# Substitutions in a minibinder against PurS

The target was phosphoribosylformylglycinamidine synthase subunit PurS.

Target sequence: MGRGTVCVYLKEGMHDPEGEKIKEALCLLGFNNITKVRVGKLYQIELEEATSNAITAACEALLVNPVIERYEILEIEE

Starting binder sequence: MKIEELLQILKEIYESFLILDEDGEKYSLSAEEFAEYLEEKGYSEEEILDILAAIYVMYKENNDGSGSVYAIEFKSGKTVIAYPSLKDELELQ

Every structure and binding effect described here was computed rather than measured.

## Helix 3 and strand 3 of the binder

The first candidate was D50→M + S66→Y. Binder D50, in helix 3, hydrogen-bonded to target N33 and lay against I34, while S66 grazed target K41. Predicted affinity decreased, so the starting design remained the reference. No reliable pose emerged, though methionine cannot supply the hydrogen bonding of a carboxylate.

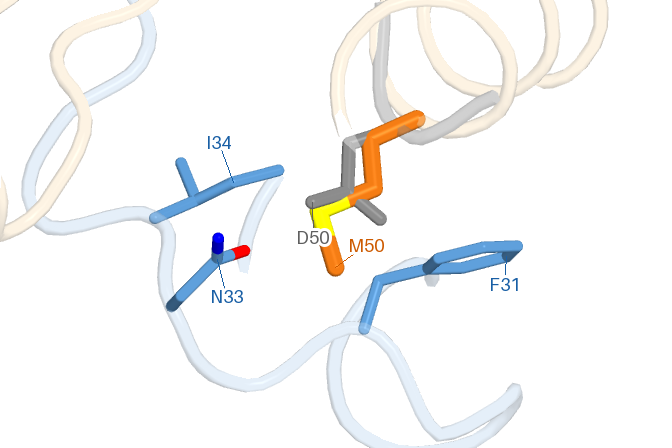
D50→M with target F31, N33 and I34, showing the old side chain in gray, the new one in orange and the target in blue. Throughout, dashed lines are the polar contacts of just the one model drawn; the text goes by what most predictions agree on, which may be fewer bonds.

Next came L18→N + E61→F + E73→A. L18 touched target T5 and L74, E61 met target I22 and formed a salt bridge with K21, and E73 paired its backbone with target T35 and K36. This candidate came out behind in the prediction. Its placement was too uncertain to reveal why.

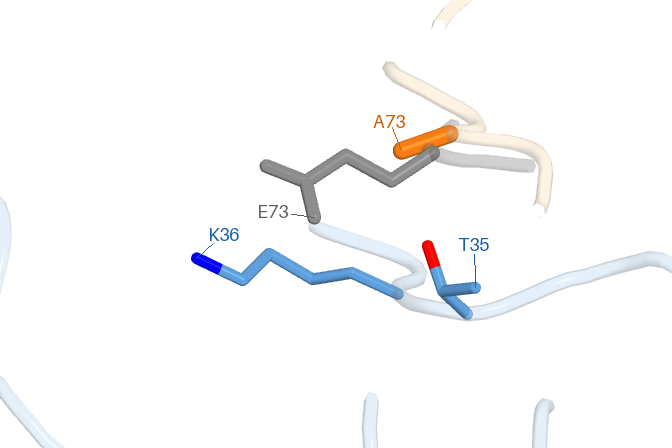
E73→A with target T35 and K36.

In G65→K + V69→L + F74→M, G65 had no lasting contact, V69 brushed target R38 and V39, and F74 rested on target N33 and I34. Predicted affinity increased, making this the reference. L69 reached target C7 and bonded to the G40 backbone, M74 kept the phenylalanine's partners, and K65 stayed free. Binder D50 also gained hydrogen bonds to the target backbone at N32 and N33. Longer strand pairing plausibly helped, although no substitution was tested alone.

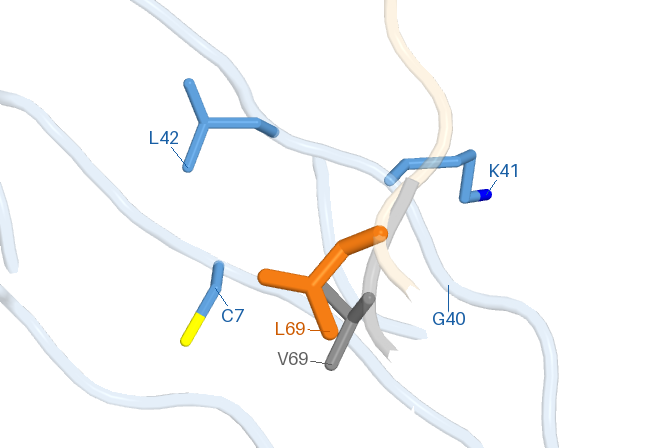
V69→L with target C7, G40, K41 and L42.

The following candidate combined D50→S + I51→G + Y70→Q + Y83→V. D50 gripped the target's F31–I34 loop, I51 skimmed target I34, and the tyrosines contacted target V39 and L42, respectively. It came out far behind in the prediction. S50 kept a hydrogen bond to target N33 but lost those to the backbone, and binder M74 lost its packing. G51 and Q70 offered little contact, while V83 still met target L42. A loosened hold on the loop probably contributed.

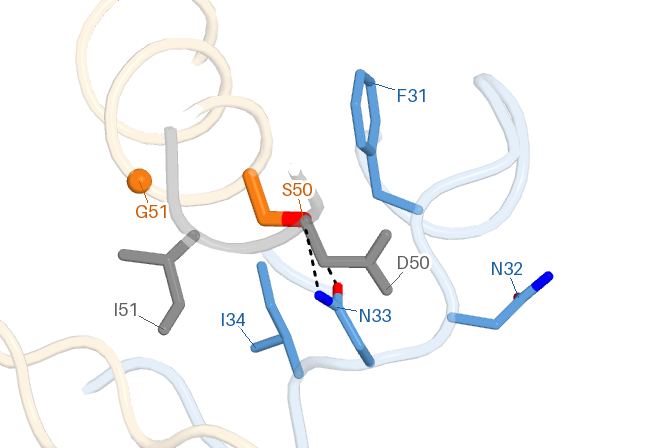
D50→S + I51→G with target F31, N32, N33 and I34.

E46→K + E61→D replaced one glutamate that grazed target N33 and another that formed a salt bridge with target K21. Predicted affinity was about unchanged, and the reference stayed. K46 remained marginal and the shorter D61 lost contact, suggesting that the salt bridge was worth little.

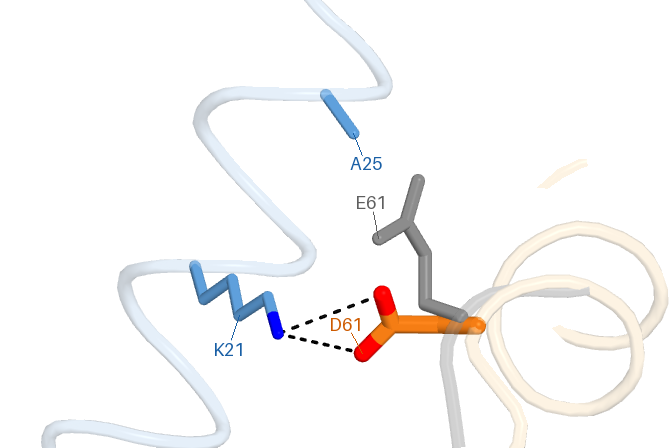
E61→D with target K21 and A25.

## Along the target's strands

G67→N + Y70→Q altered a loop glycine lightly touching target G40–L42 and the tyrosine on target V39. The pair came out ahead in the prediction and was carried forward. N67 took over target V39, while Q70 lay against target Y9 and hydrogen-bonded with R38. Binder S66 gained backbone pairing with target L42 as L69 lost its bond to target G40. The gain may have reflected this whole rearrangement.

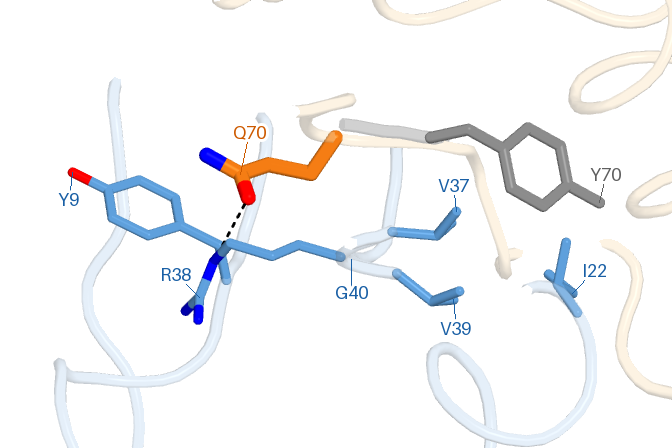
Y70→Q with target Y9, I22, V37, R38, V39 and G40.

Before I51→M + A71→L, I51 just reached target I34, and A71 packed against target R38 and paired with its backbone. Predicted affinity decreased. M51 found no steady partner, and L71 retained the alanine's contacts, but binder Q70 lost a hydrogen bond to target R38. The bulkier leucine may have disturbed that arginine.

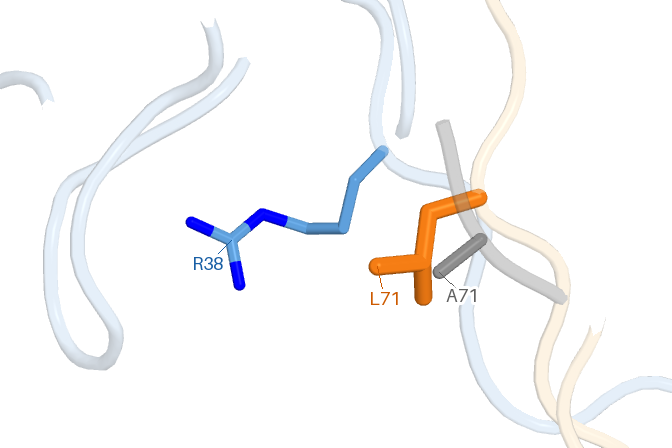
A71→L with target R38.

L69→W + Y83→W enlarged two strand residues: L69, by then only brushing target V37 and R38, and Y83, resting on target C7 and L42. The prediction put this candidate behind. W69 spread across target C7, Y9, G40 and K41 and restored the G40 backbone bond, but W83 kept only target L42, and binder S66 lost its backbone pairing. The large rings perhaps made room at their neighbours' expense.

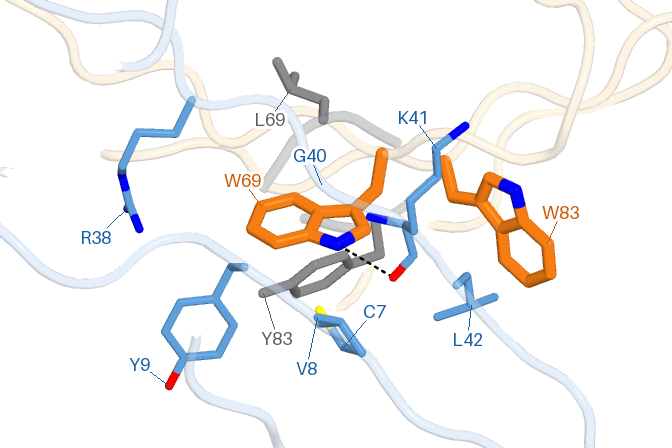
L69→W + Y83→W with target C7, V8, Y9, R38, G40, K41 and L42.

## The target's helix and adjoining loop

In L20→M + V57→L, L20 was at the fringe of target E72, and V57 sat on target I22 and L26. The candidate came out roughly level in the prediction and was not kept. M20 stayed peripheral, while L57 settled on target A25, L26 and L29, apparently trading one hydrophobic patch for a comparable one.

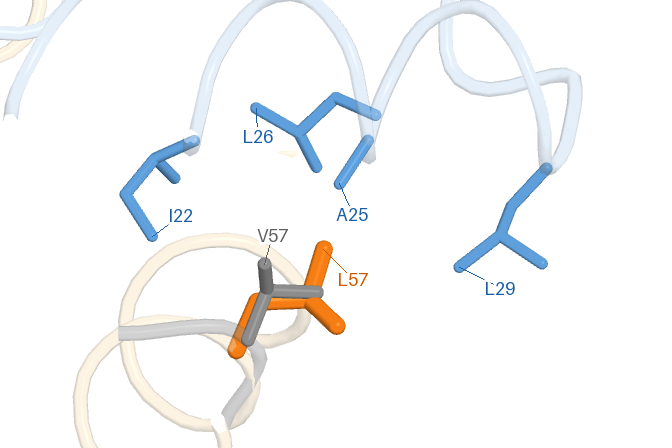
V57→L with target I22, A25, L26 and L29.

D50→E + N67→L + S68→K + M74→I followed. D50 and M74 held the target loop around N33, N67 touched target V39, and S68 paired with the target's G40 backbone. Predicted affinity decreased sharply. L67 and K68 added packing, but E50 lost the bonds to the backbone of target N32 and N33, and I74 let go of N33. Glutamate preserves the charge, yet its extra carbon probably misplaced the carboxylate.

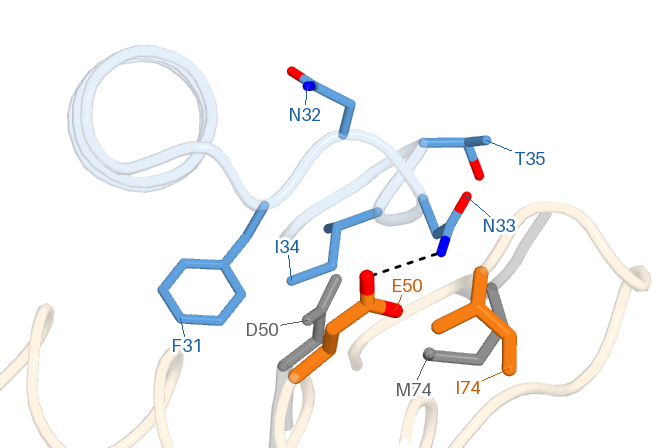
D50→E + M74→I with target F31, N32, N33, I34 and T35.

E46→G + M58→I changed residues lying against target N33 and I22, respectively. Predicted affinity increased, and both substitutions entered the reference. G46 hydrogen-bonded through its backbone to target N33, and I58 stayed on target I22. Binder E47 also reached target N33, and binder S85 bonded to target Q44. Removing the side chain at 46 may have let the helix fit closer to the loop, though I58 could also have contributed.

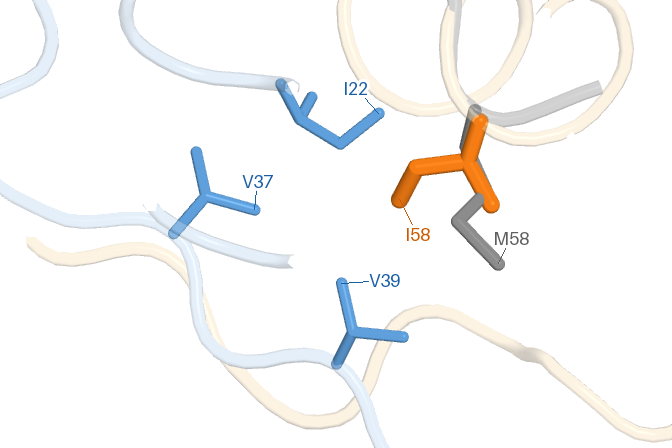
M58→I with target I22, V37 and V39.

The next candidate was A53→I + A71→D + P84→F + S85→L. The alanines contacted target F31 and R38, respectively, P84 grazed target L42, and S85 bonded to target Q44. It fell far behind in the prediction. With no dependable pose the cause remained unclear, though crowding of target F31 by I53 was one possibility.

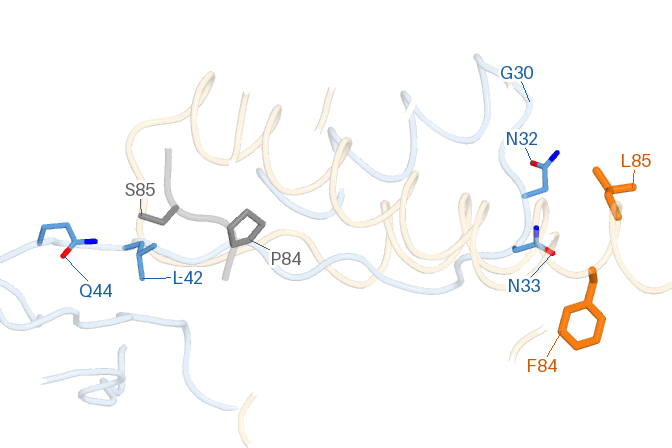
S85→L + P84→F, overlaid on the reference pose, with target G30, N32, N33, L42 and Q44.

E61→A + D64→N removed two negative charges. E61 touched target I22 and made a backbone hydrogen bond to K21, while D64 formed a salt bridge with target K41. Predicted affinity decreased. A61 scarcely reached target I22, N64 had no stable partner, and binder S66 and N67 lost contacts. Since losing contact at 61 had been tolerated earlier, release of the loop around 64 seemed the likelier cause.

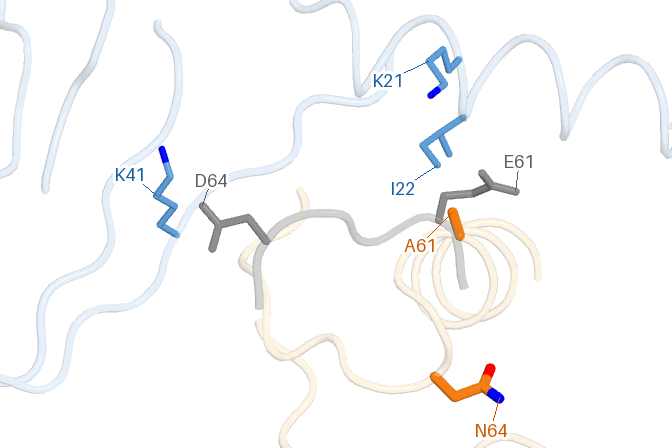
E61→A + D64→N with target K21, I22 and K41.

D50→M + V57→R replaced the aspartate bonded to target N32 and N33 and the valine on target I22 and L26. This pair came out behind in the prediction. M50 preserved the packing but none of the hydrogen bonds. R57 touched target I22 and A25, and both it and binder A54 were off target L26. Lost polar bonds and a charge on a hydrophobic surface were both plausible costs.

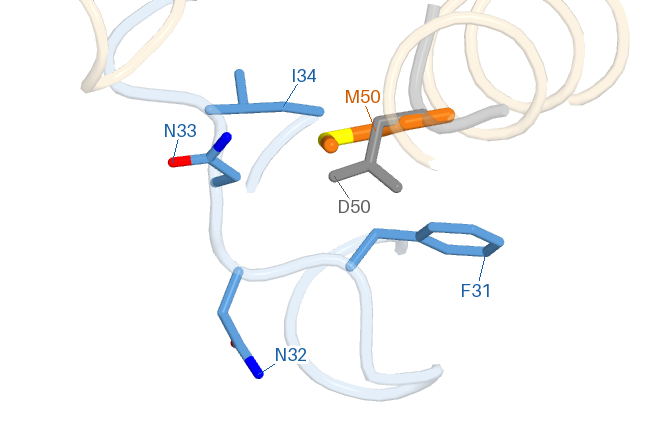
D50→M with target F31, N32, N33 and I34.

## Side chains across the paired strands

In K26→I + Q70→Y + A71→T + I72→F, K26 had bonded to the backbone of target I73, Q70 engaged target Y9 and R38, A71 paired with target R38, and I72 touched target I34. Predicted affinity increased, and the candidate became the reference. The pose shifted: I26 met target L74, Y70 covered target I22 and V39, T71 kept its pairing, and F72 rested on target V37. Binder L69 gained target C7 and Y9, while D64 lost its salt bridge. Broader hydrophobic packing probably outweighed the lost polar contacts. Position 70 had now changed in both directions in retained candidates, suggesting that its preference depended on its neighbours.

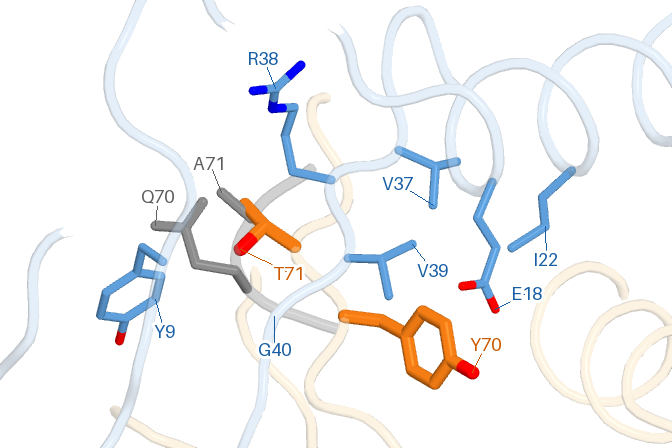
Q70→Y + A71→T with target Y9, E18, I22, V37, R38, V39 and G40.

A54→G + L69→V + T71→A + E73→R came next. A54 lay on target L26, L69 spanned target C7, Y9, G40 and K41, T71 engaged target R38, and E73 paired with target T35 and K36. Predicted affinity decreased greatly. The backbone bonds survived and R73 matched the glutamate's contacts, but G54 hardly reached target L26, V69 lost target C7 and Y9, and A71 no longer packed against target R38. Strand pairing apparently needed side-chain packing around it.

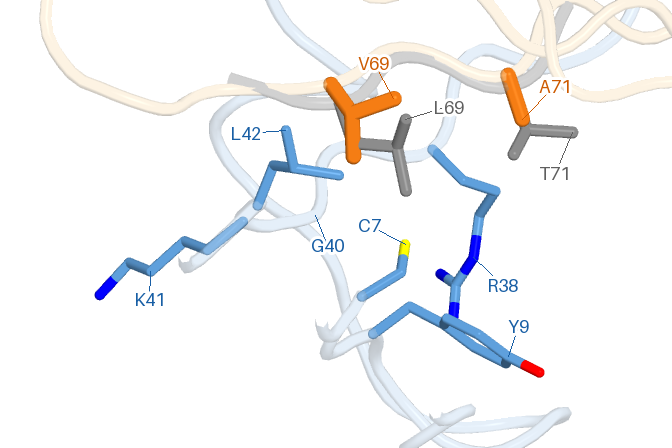
L69→V + T71→A with target C7, Y9, R38, G40, K41 and L42.

## The whole interface

The best design was the reference established by K26→I + Q70→Y + A71→T + I72→F, far ahead of the start in the prediction and with a confidently modelled interface. Relative to the start, it carried K26→I + E46→G + M58→I + G65→K + G67→N + V69→L + A71→T + I72→F + F74→M.

Final binder sequence: MKIEELLQILKEIYESFLILDEDGEIYSLSAEEFAEYLEEKGYSEGEILDILAAIYVIYKENNDKSNSLYTFEMKSGKTVIAYPSLKDELELQ

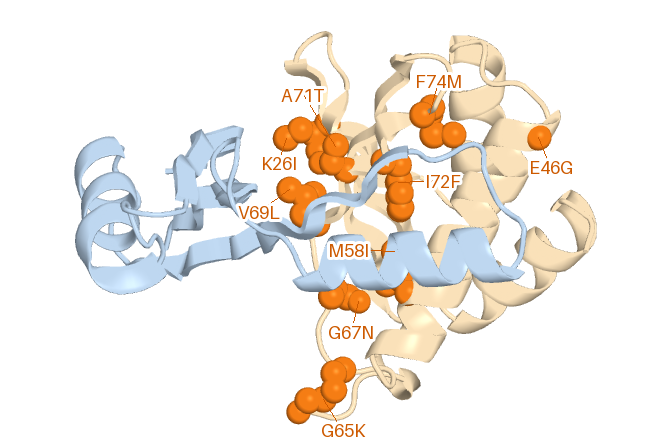
The final complex, with the target in pale blue, the binder in pale orange and side chains that differ from the start as orange spheres.

The predictions favored a binder whose residues 69–75 paired along the target backbone from G40 to N33, supported by packing. Leucine suited position 69, with Y70, T71, F72 and M74 alongside it in the best combination. They also favored aspartate at binder position 50, hydrogen-bonded to target N32 and N33: every candidate replacing it fell behind, though each carried other substitutions. Nonpolar residues completed the interface, with binder A53 on target F31, A54 on target L26, I58 on target I22, and L20 and I26 on target L74. With the same caution about grouped substitutions, the predictions argued against methionine, serine or glutamate at 50, tryptophans at 69 and 83, leucine or aspartate at 71, and trimming the side chains at 54, 69 and 71 together.